The starting design is a 74-residue minibinder with two helices joined by a long loop, modelled against a DUF1566 domain-containing protein.

Target sequence: MKPEMVTLKVGEATIKMPAATVAGLVLASVVSHIAPSAQVAANGVASDIPETGSYWPEQGGLNGGFVPPRGDVPAHYLIFAKDDVGDHEYGRRGEESKATSKTDGMSNSTILLSEGGHPAAIAASGYSADGHNDFYLPAAAELYQGWVNCPQIFAQDCYYWSSSQRSANDAFLLFFADGYQDVTVKTNELRVRPVRRFFI

Starting design: SEERKEAIRALLEALQPELNPMMYRMFENAPEDDDDDYDPDDPTRKPNPGMNKPPPPFAQLLAAYMELRAELKQ

Folding the sequences together gives this model.
Amino acid sequence: MKPEMVTLKVGEATIKMPAATVAGLVLASVVSHIAPSAQVAANGVASDIPETGSYWPEQGGLNGGFVPPRGDVPAHYLIFAKDDVGDHEYGRRGEESKATSKTDGMSNSTILLSEGGHPAAIAASGYSADGHNDFYLPAAAELYQGWVNCPQIFAQDCYYWSSSQRSANDAFLLFFADGYQDVTVKTNELRVRPVRRFFI
Amino acid sequence: SEERKEAIRALLEALQPELNPMMYRMFENAPEDDDDDYDPDDPTRKPNPGMNKPPPPFAQLLAAYMELRAELKQ
């Protein structure tokens, strides 16, 4: 079944896209209208949120985008380290880890550090910038958000470890050129990009 | 053209609050990998986990988001 196509004008630009996609853009436009009004109401402080992928002054890295509240985790922004911290093993191949969250890398990383023998998590936790030392190994969803919001800040020619274990033998990875997700053996050395949470 | 880029940036910012909850829900609800045994002494890569087939509502919004990002780069 072929989707219905419509034409959308954004300023002087003309964009042709599926009708369902336009419906999503219309909803997002309403939300954007509300969000600028809320920011204007707080304008006396000039809360400057950088574009995604841009350096966030004093926050230790690059703006990875907004994360709405989920469960016990309040709303925050992801701050990706501006530097990779090398290639490391996930560690402990053949041994089950409790770091099984696909969405909560801080919790996973705490678990991996407590278990010991996880070089990727250790490397991420050792990063500090702008006086912040609460960096961790991102979960699969947090890496994917990096690909959606700011893929250009990551290397496009290698795999990145997430903190998310799939099994005793493998963990999830991301490829930033196209957002490809896979698992690989915990003994492979993959790139590590630390991340932290900035609660506003 | 700066006015066009500002409008595109506003649309991207509007799409993030819609995309992000769907993204995290997608990861929490990803189907189990249906591959057979993985031999730890044979580092054969697992084929695609279910997360590489995003559900249609997220896939549609993501496509729009990516097209708009490409427009910023001209």

The binder's first helix lays Met23, Tyr24 and Phe27 against the target helix around Tyr144. Its loop reaches the target strand bearing Gln181, and its second helix covers the target's Trp147 and Val148. All structures and binding effects here are computed predictions, not experimental findings. Below, substituted residues are the binder's, and the residues they contact are the target's.

## Mutant 1: positions 51 and 66

Met51Pro changes a loop residue that touches Phe172 and makes a backbone hydrogen bond to Gln181. Met66Arg changes a second-helix residue resting on Trp147. The mutant outperforms the starting design in silico, and both substitutions are kept. Pro51 loses the hydrogen bond but packs against Tyr144 and Gln181, while Arg66 stays on Trp147. Proline may stiffen the loop, and arginine suits an aromatic face, so either could help.

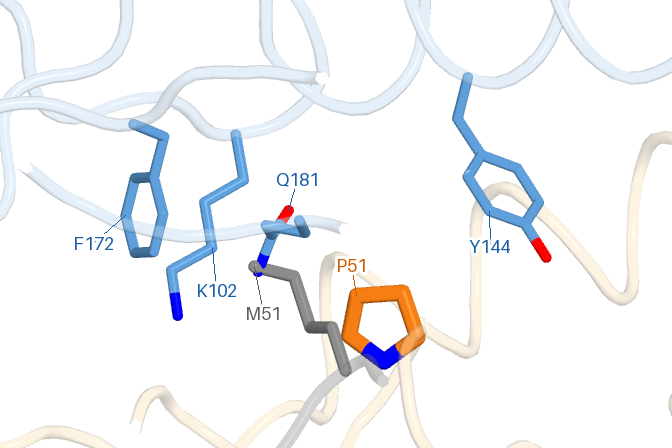
Met51Pro near Tyr144, Phe172 and Gln181, with the old side chain gray, the new one orange and target residues blue. Throughout, dashed lines are the polar contacts of just the one model drawn; the text follows the consensus of the predictions, so the two can differ.

## Mutant 2: positions 51 and 64

Pro51Thr replaces the proline against Tyr144 and Gln181, and Ala64Phe enlarges a second-helix residue that now has no steady contact. The pair is predicted to impair binding and is dropped. The binder shifts, with Phe64 reaching Leu8 and Thr51 only grazing Phe172. Lost loop packing or added bulk could be responsible.

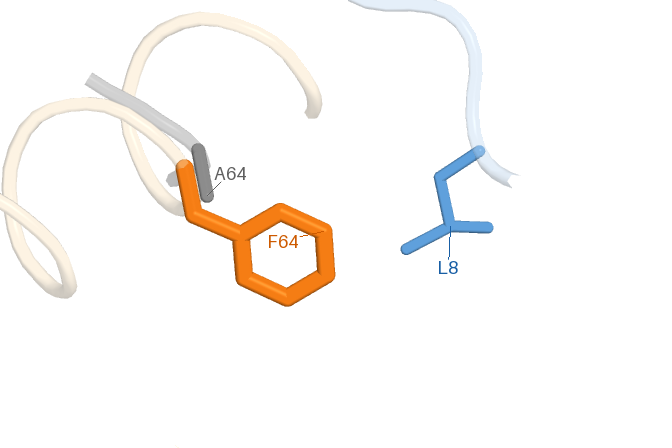
Ala64Phe near Leu8, with the old binder superposed on the new pose.

## Mutant 3: positions 4 and 38

Arg4Leu alters a first-helix residue with no steady contact, and Tyr38Arg a loop residue lying against Arg166. This is a far poorer predicted binder and is discarded. No reliable pose emerges, though repulsion between the new arginine and Arg166 is plausible.

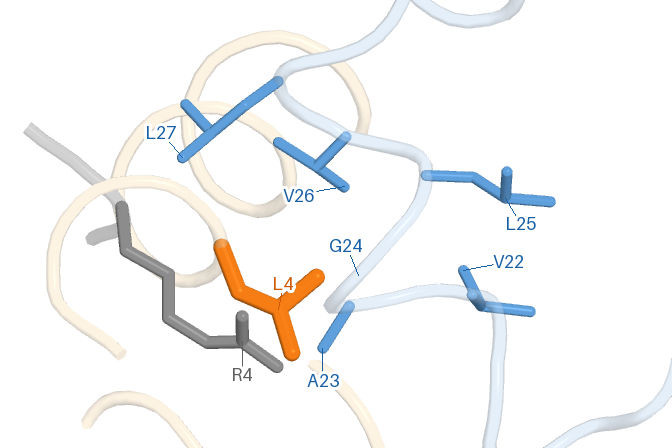
Arg4Leu overlaid on the earlier pose, near target residues Val22 to Leu27.

## Mutant 4: positions 4 and 28

Arg4Gln comes with Glu28Arg, at a first-helix residue that touches Thr103 and forms a salt bridge with Arg70. The mutant underperforms badly in silico and is set aside. Its placement is uncertain, but the reversed charge would probably turn attraction to Arg70 into repulsion.

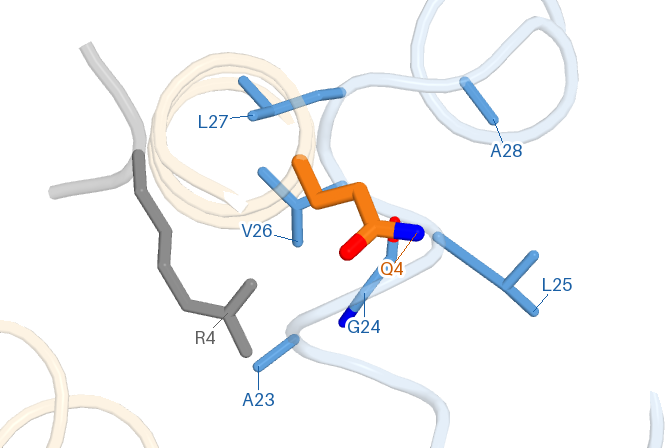
Arg4Gln overlaid on the earlier pose, near target residues Ala23 to Ala28.

## Mutant 5: positions 23 and 27

Met23Ile and Phe27Tyr both lie in the first helix. Met23 touches Tyr144, Gln145 and Val148, while Phe27 sits among Lys102, Ala140, Ala141 and Tyr144. The mutant is expected to be a stronger binder and becomes the best design so far. Both positions keep their partners, and Tyr27 adds a hydrogen bond to Gln181. The binder's Gln16 and Asn20 gain contact with the target's Asn149, while its Arg9 salt bridge and Tyr65 hydrogen bond disappear. The new hydroxyl is a plausible cause, though the less flexible isoleucine may contribute.

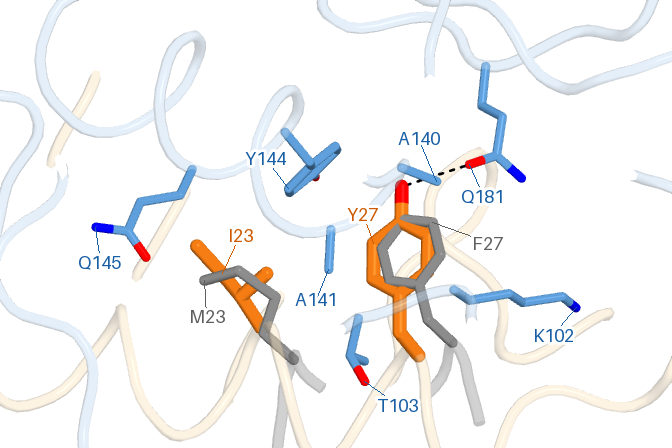
Phe27Tyr and Met23Ile near Lys102, Ala141, Tyr144, Gln145 and Gln181.

## Mutant 6: positions 7 and 15

In the first helix, Ala7Asp changes a residue with no steady contact, and Leu15Ile one that brushes Leu25. The result is a poorer predicted binder and is not kept. The pose moves, but neither position changes partners, so the contacts do not explain the loss.

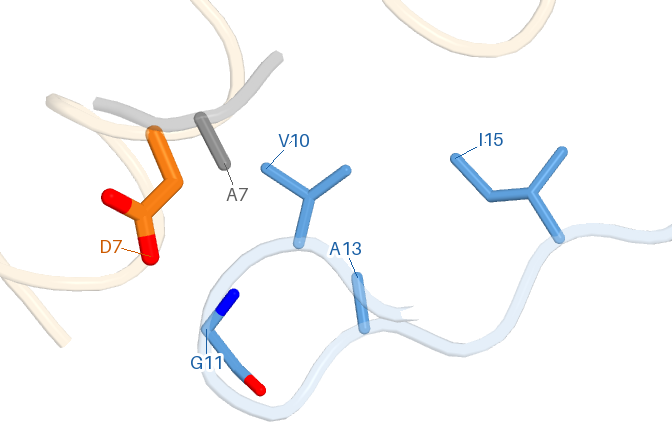
Ala7Asp near Val10, Gly11, Ala13 and Ile15.

## Mutant 7: positions 4 and 20

Arg4Val is paired with Asn20Tyr. In the first helix, Asn20 touches Gln145 and hydrogen-bonds to Asn149 and the Phe66 backbone. The pair is predicted to impair binding severely and is rejected. No dependable pose is found. Tyrosine may be too large for this polar niche, but every Arg4 substitution has coincided with an uncertain pose, so that residue may matter too.

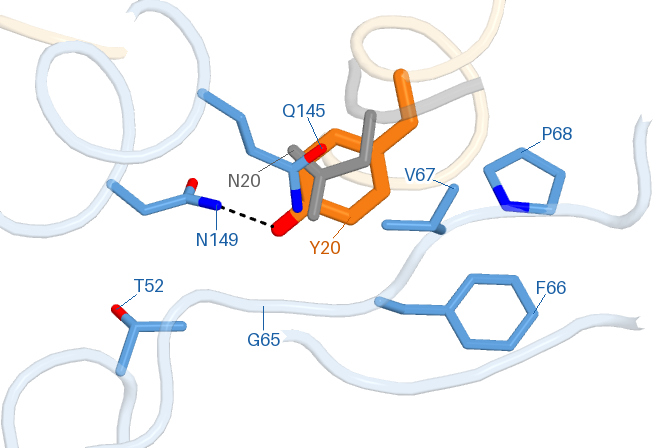
Asn20Tyr near Phe66, Gln145 and Asn149.

## Mutant 8: positions 27 and 66

Tyr27Ser removes the ring that lies by Tyr144 and bonds to Gln181, while Arg66Met restores methionine against Trp147. A much weaker binder is expected, and neither is retained. Met66 still touches Trp147, but Ser27 only skims Lys102, Thr103 and Ala141. The pose shifts and the binder's Pro51 and Asn52 lose contacts, suggesting that serine leaves the pocket underfilled.

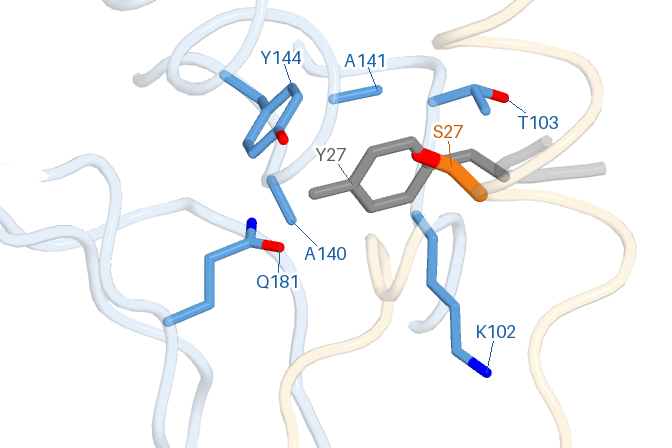
Tyr27Ser near Lys102, Thr103, Ala141, Tyr144 and Gln181.

## Mutant 9: positions 20 and 27

Asn20Thr and Tyr27Thr put threonine in place of the residues bonded to Asn149 and Gln181. In silico, the mutant greatly underperforms the best design so far, which stands. In a shifted pose, Thr20 keeps the Phe66 backbone bond but loses Asn149, and Thr27 reaches only Ala140 and Ala141. The binder's Pro51 and Phe58 leave the target's Tyr144, perhaps because that cluster needs a ring at position 27.

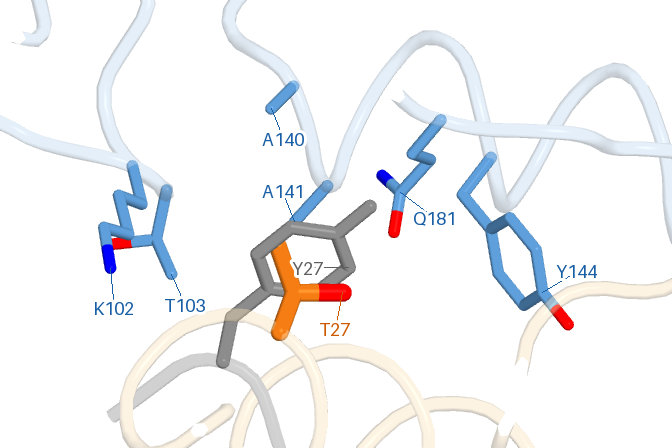
Tyr27Thr near Ala140, Ala141, Tyr144 and Gln181.

## Mutant 10: positions 27 and 66

Tyr27Glu puts an acid in the pocket beside Tyr144, and Arg66Tyr offers Trp147 an aromatic partner. Together they are predicted to impair binding sharply and are dropped. The binder cannot be placed with confidence; burying a charge beside Ala140 and Ala141 may be costly.

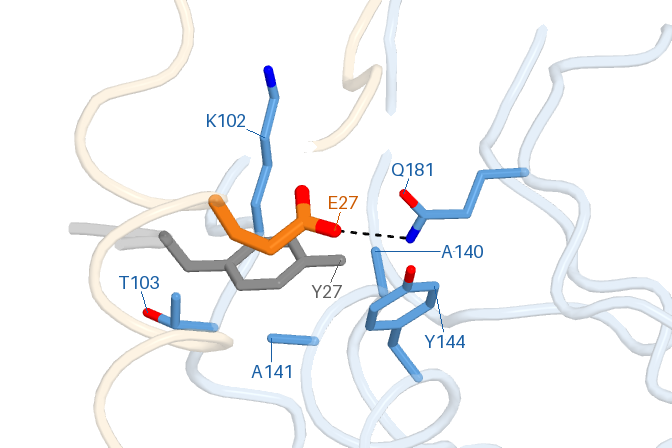
Tyr27Glu near Lys102, Ala140, Ala141 and Tyr144.

## Mutant 11: positions 52 and 69

Asn52Asp changes a loop residue that touches Tyr180 and bonds to the Gln181 backbone. Arg69Lys changes a second-helix residue bonded to Gln152 and the Asn149 backbone. The mutant is a much poorer predicted binder and is discarded. Asp52 has no steady contact, and Lys69 keeps only the Asn149 bond. Both changes reduce hydrogen-bond donors, which may explain the loss.

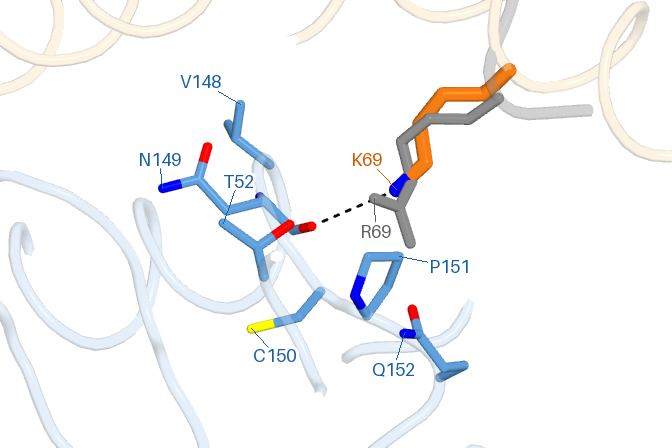
Arg69Lys near Val148, Asn149 and Gln152.

## Mutant 12: positions 23 and 69

Ile23Thr makes the residue against Tyr144, Gln145 and Val148 smaller and more polar, while Arg69Tyr replaces the donor to Asn149 and Gln152. Binding is expected to be far weaker, so neither is kept. Without a trustworthy pose, lost hydrophobic packing and lost hydrogen bonds are only possible explanations.

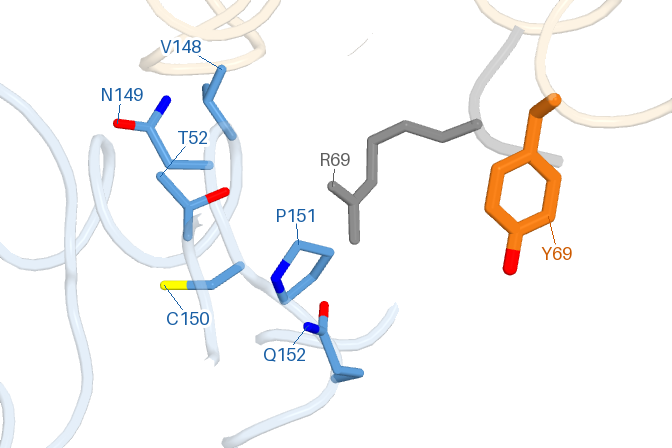
Arg69Tyr overlaid on the earlier pose, near Asn149 and Gln152.

## Mutant 13: positions 15 and 27

Leu15Phe enlarges the residue brushing Leu25, and Tyr27Trp the ring bonded to Gln181. The mutant underperforms by a wide margin in silico and is rejected. Phe15 packs against Thr21 and Leu25, and Trp27 adds Phe172 but loses the hydrogen bond. The binder's Pro51 leaves the target's Tyr144, so tryptophan may crowd the loop.

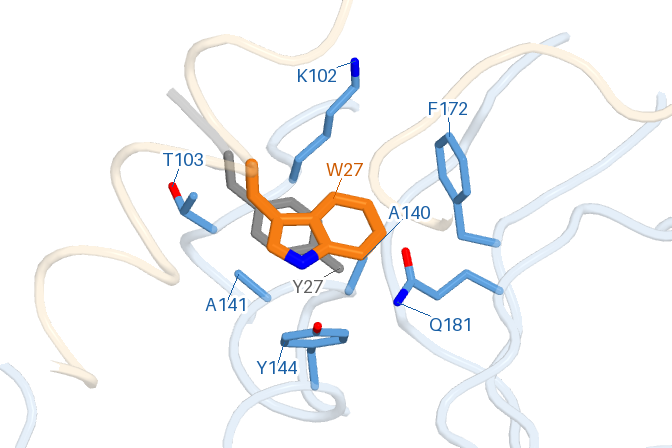
Tyr27Trp near Tyr144, Phe172 and Gln181.

## Mutant 14: positions 3 and 24

In the first helix, Glu3Tyr alters a residue with no steady contact. Tyr24Asn removes a ring that touches Val67, Arg70, Thr103 and Ala141 and hydrogen-bonds to Gln145. This far poorer predicted binder is set aside. Tyr3 finds no partner, Asn24 retains only Thr103, and the pose shifts, probably because asparagine cannot fill the ring's space.

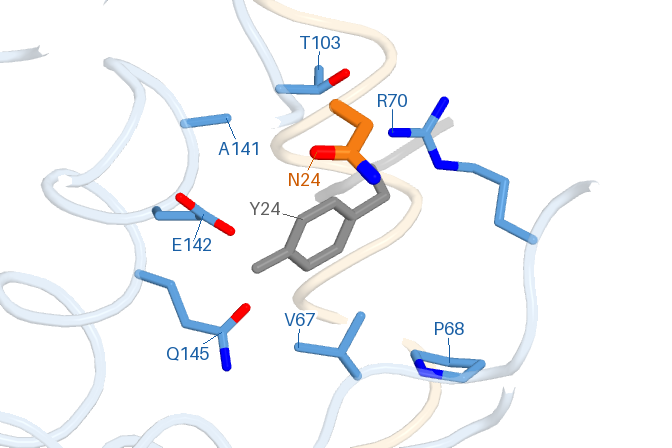
Tyr24Asn near Val67, Arg70, Thr103, Ala141 and Gln145.

## Mutant 15: positions 24 and 62

Tyr24Phe deletes the hydroxyl from the residue bonded to Gln145, and Leu62Phe enlarges a second-helix residue on Trp147 and Val148. The pair is predicted to impair binding greatly and is not retained. Both rings keep the old packing partners and Phe24 adds Glu142, but the Gln145 bond is gone. That bond may be important, although strain from Phe62 cannot be excluded.

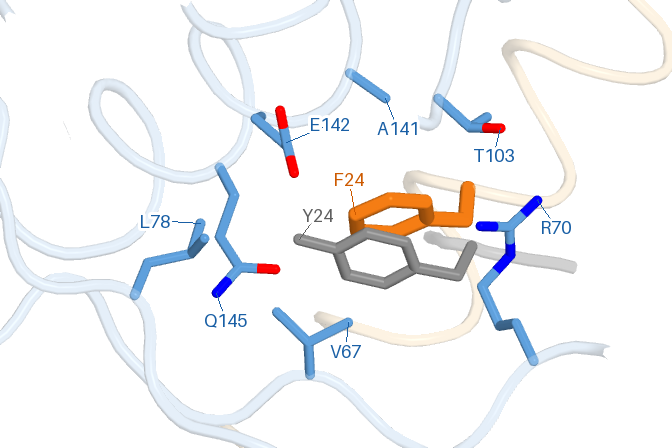
Tyr24Phe near Val67, Arg70, Glu142 and Gln145.

## Mutant 16: positions 16 and 64

Gln16Ser shortens a first-helix residue that bonds to Thr52 and touches Asn149. Ala64Ser adds a hydroxyl where there is no steady contact. The mutant is expected to be a much weaker binder and is dropped. Ser64 bonds to Thr21, but Ser16 seems too short for Thr52 and only grazes Asn149. The pose shifts, costing the binder's Asn52 its bond to the target's Gln181.

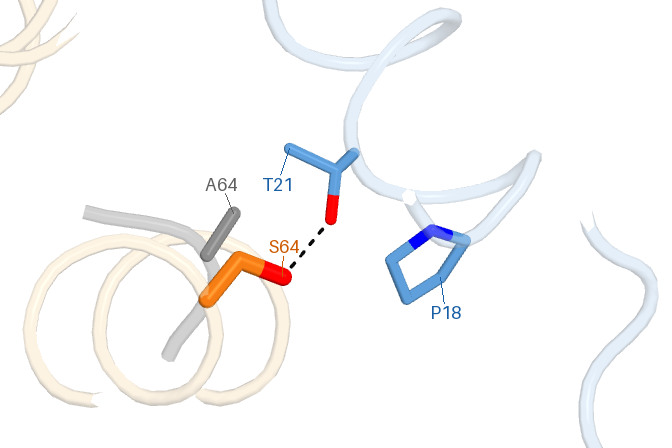
Ala64Ser near Pro18 and Thr21.

## Mutant 17: positions 24 and 57

Tyr24Lys replaces the ring between Arg70 and Gln145, and Pro57Thr changes a second-helix residue with no steady contact. The mutant heavily underperforms in silico and is discarded. No convincing pose results; lysine would lose the ring's packing and may be repelled by Arg70.

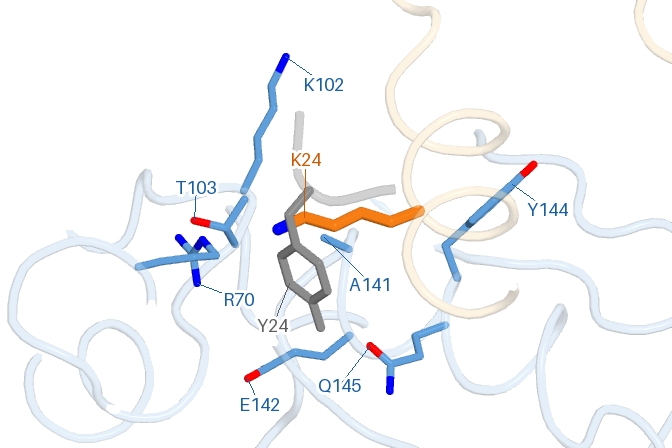
Tyr24Lys overlaid on the earlier pose, near Arg70, Thr103 and Gln145.

## The resulting design

The best design overall is mutant 5, carrying Met23Ile, Phe27Tyr, Met51Pro and Met66Arg. It is a far better predicted binder than the starting design, with a confidently modelled interface.

Final sequence: SEERKEAIRALLEALQPELNPMIYRMYENAPEDDDDDYDPDDPTRKPNPGPNKPPPPFAQLLAAYRELRAELKQ

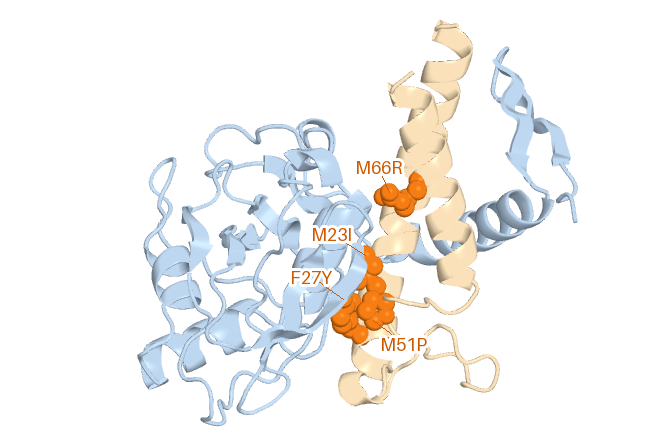
The final complex, with the target pale blue, the binder pale orange and side chains that differ from the start as orange spheres.

## What this target wants

Because substitutions came in pairs, preferences at single positions are inferences. The predictions favor tyrosines at binder positions 24 and 27, filling pockets on either side of the target's Ala141 and bonding to its Gln145 and Gln181. They also favor hydrophobic cover for the target's Tyr144, Trp147 and Val148, supplied by the binder's Ile23, Met26, Pro51, Phe58, Leu62 and Tyr65, with Arg66 lying on the tryptophan.

Around this core, the favored binder has hydrogen-bonding side chains of suitable reach (Gln16, Asn20, Asn52 and Arg69), plus acidic Glu28 facing the target's Arg70. The predictions argue against shrinking, charging or enlarging the tyrosines where tested, removing hydrogen-bond donors, and placing positive charge near the target's arginines. Extra contacts at the edge do not appear to make up for a disturbed core.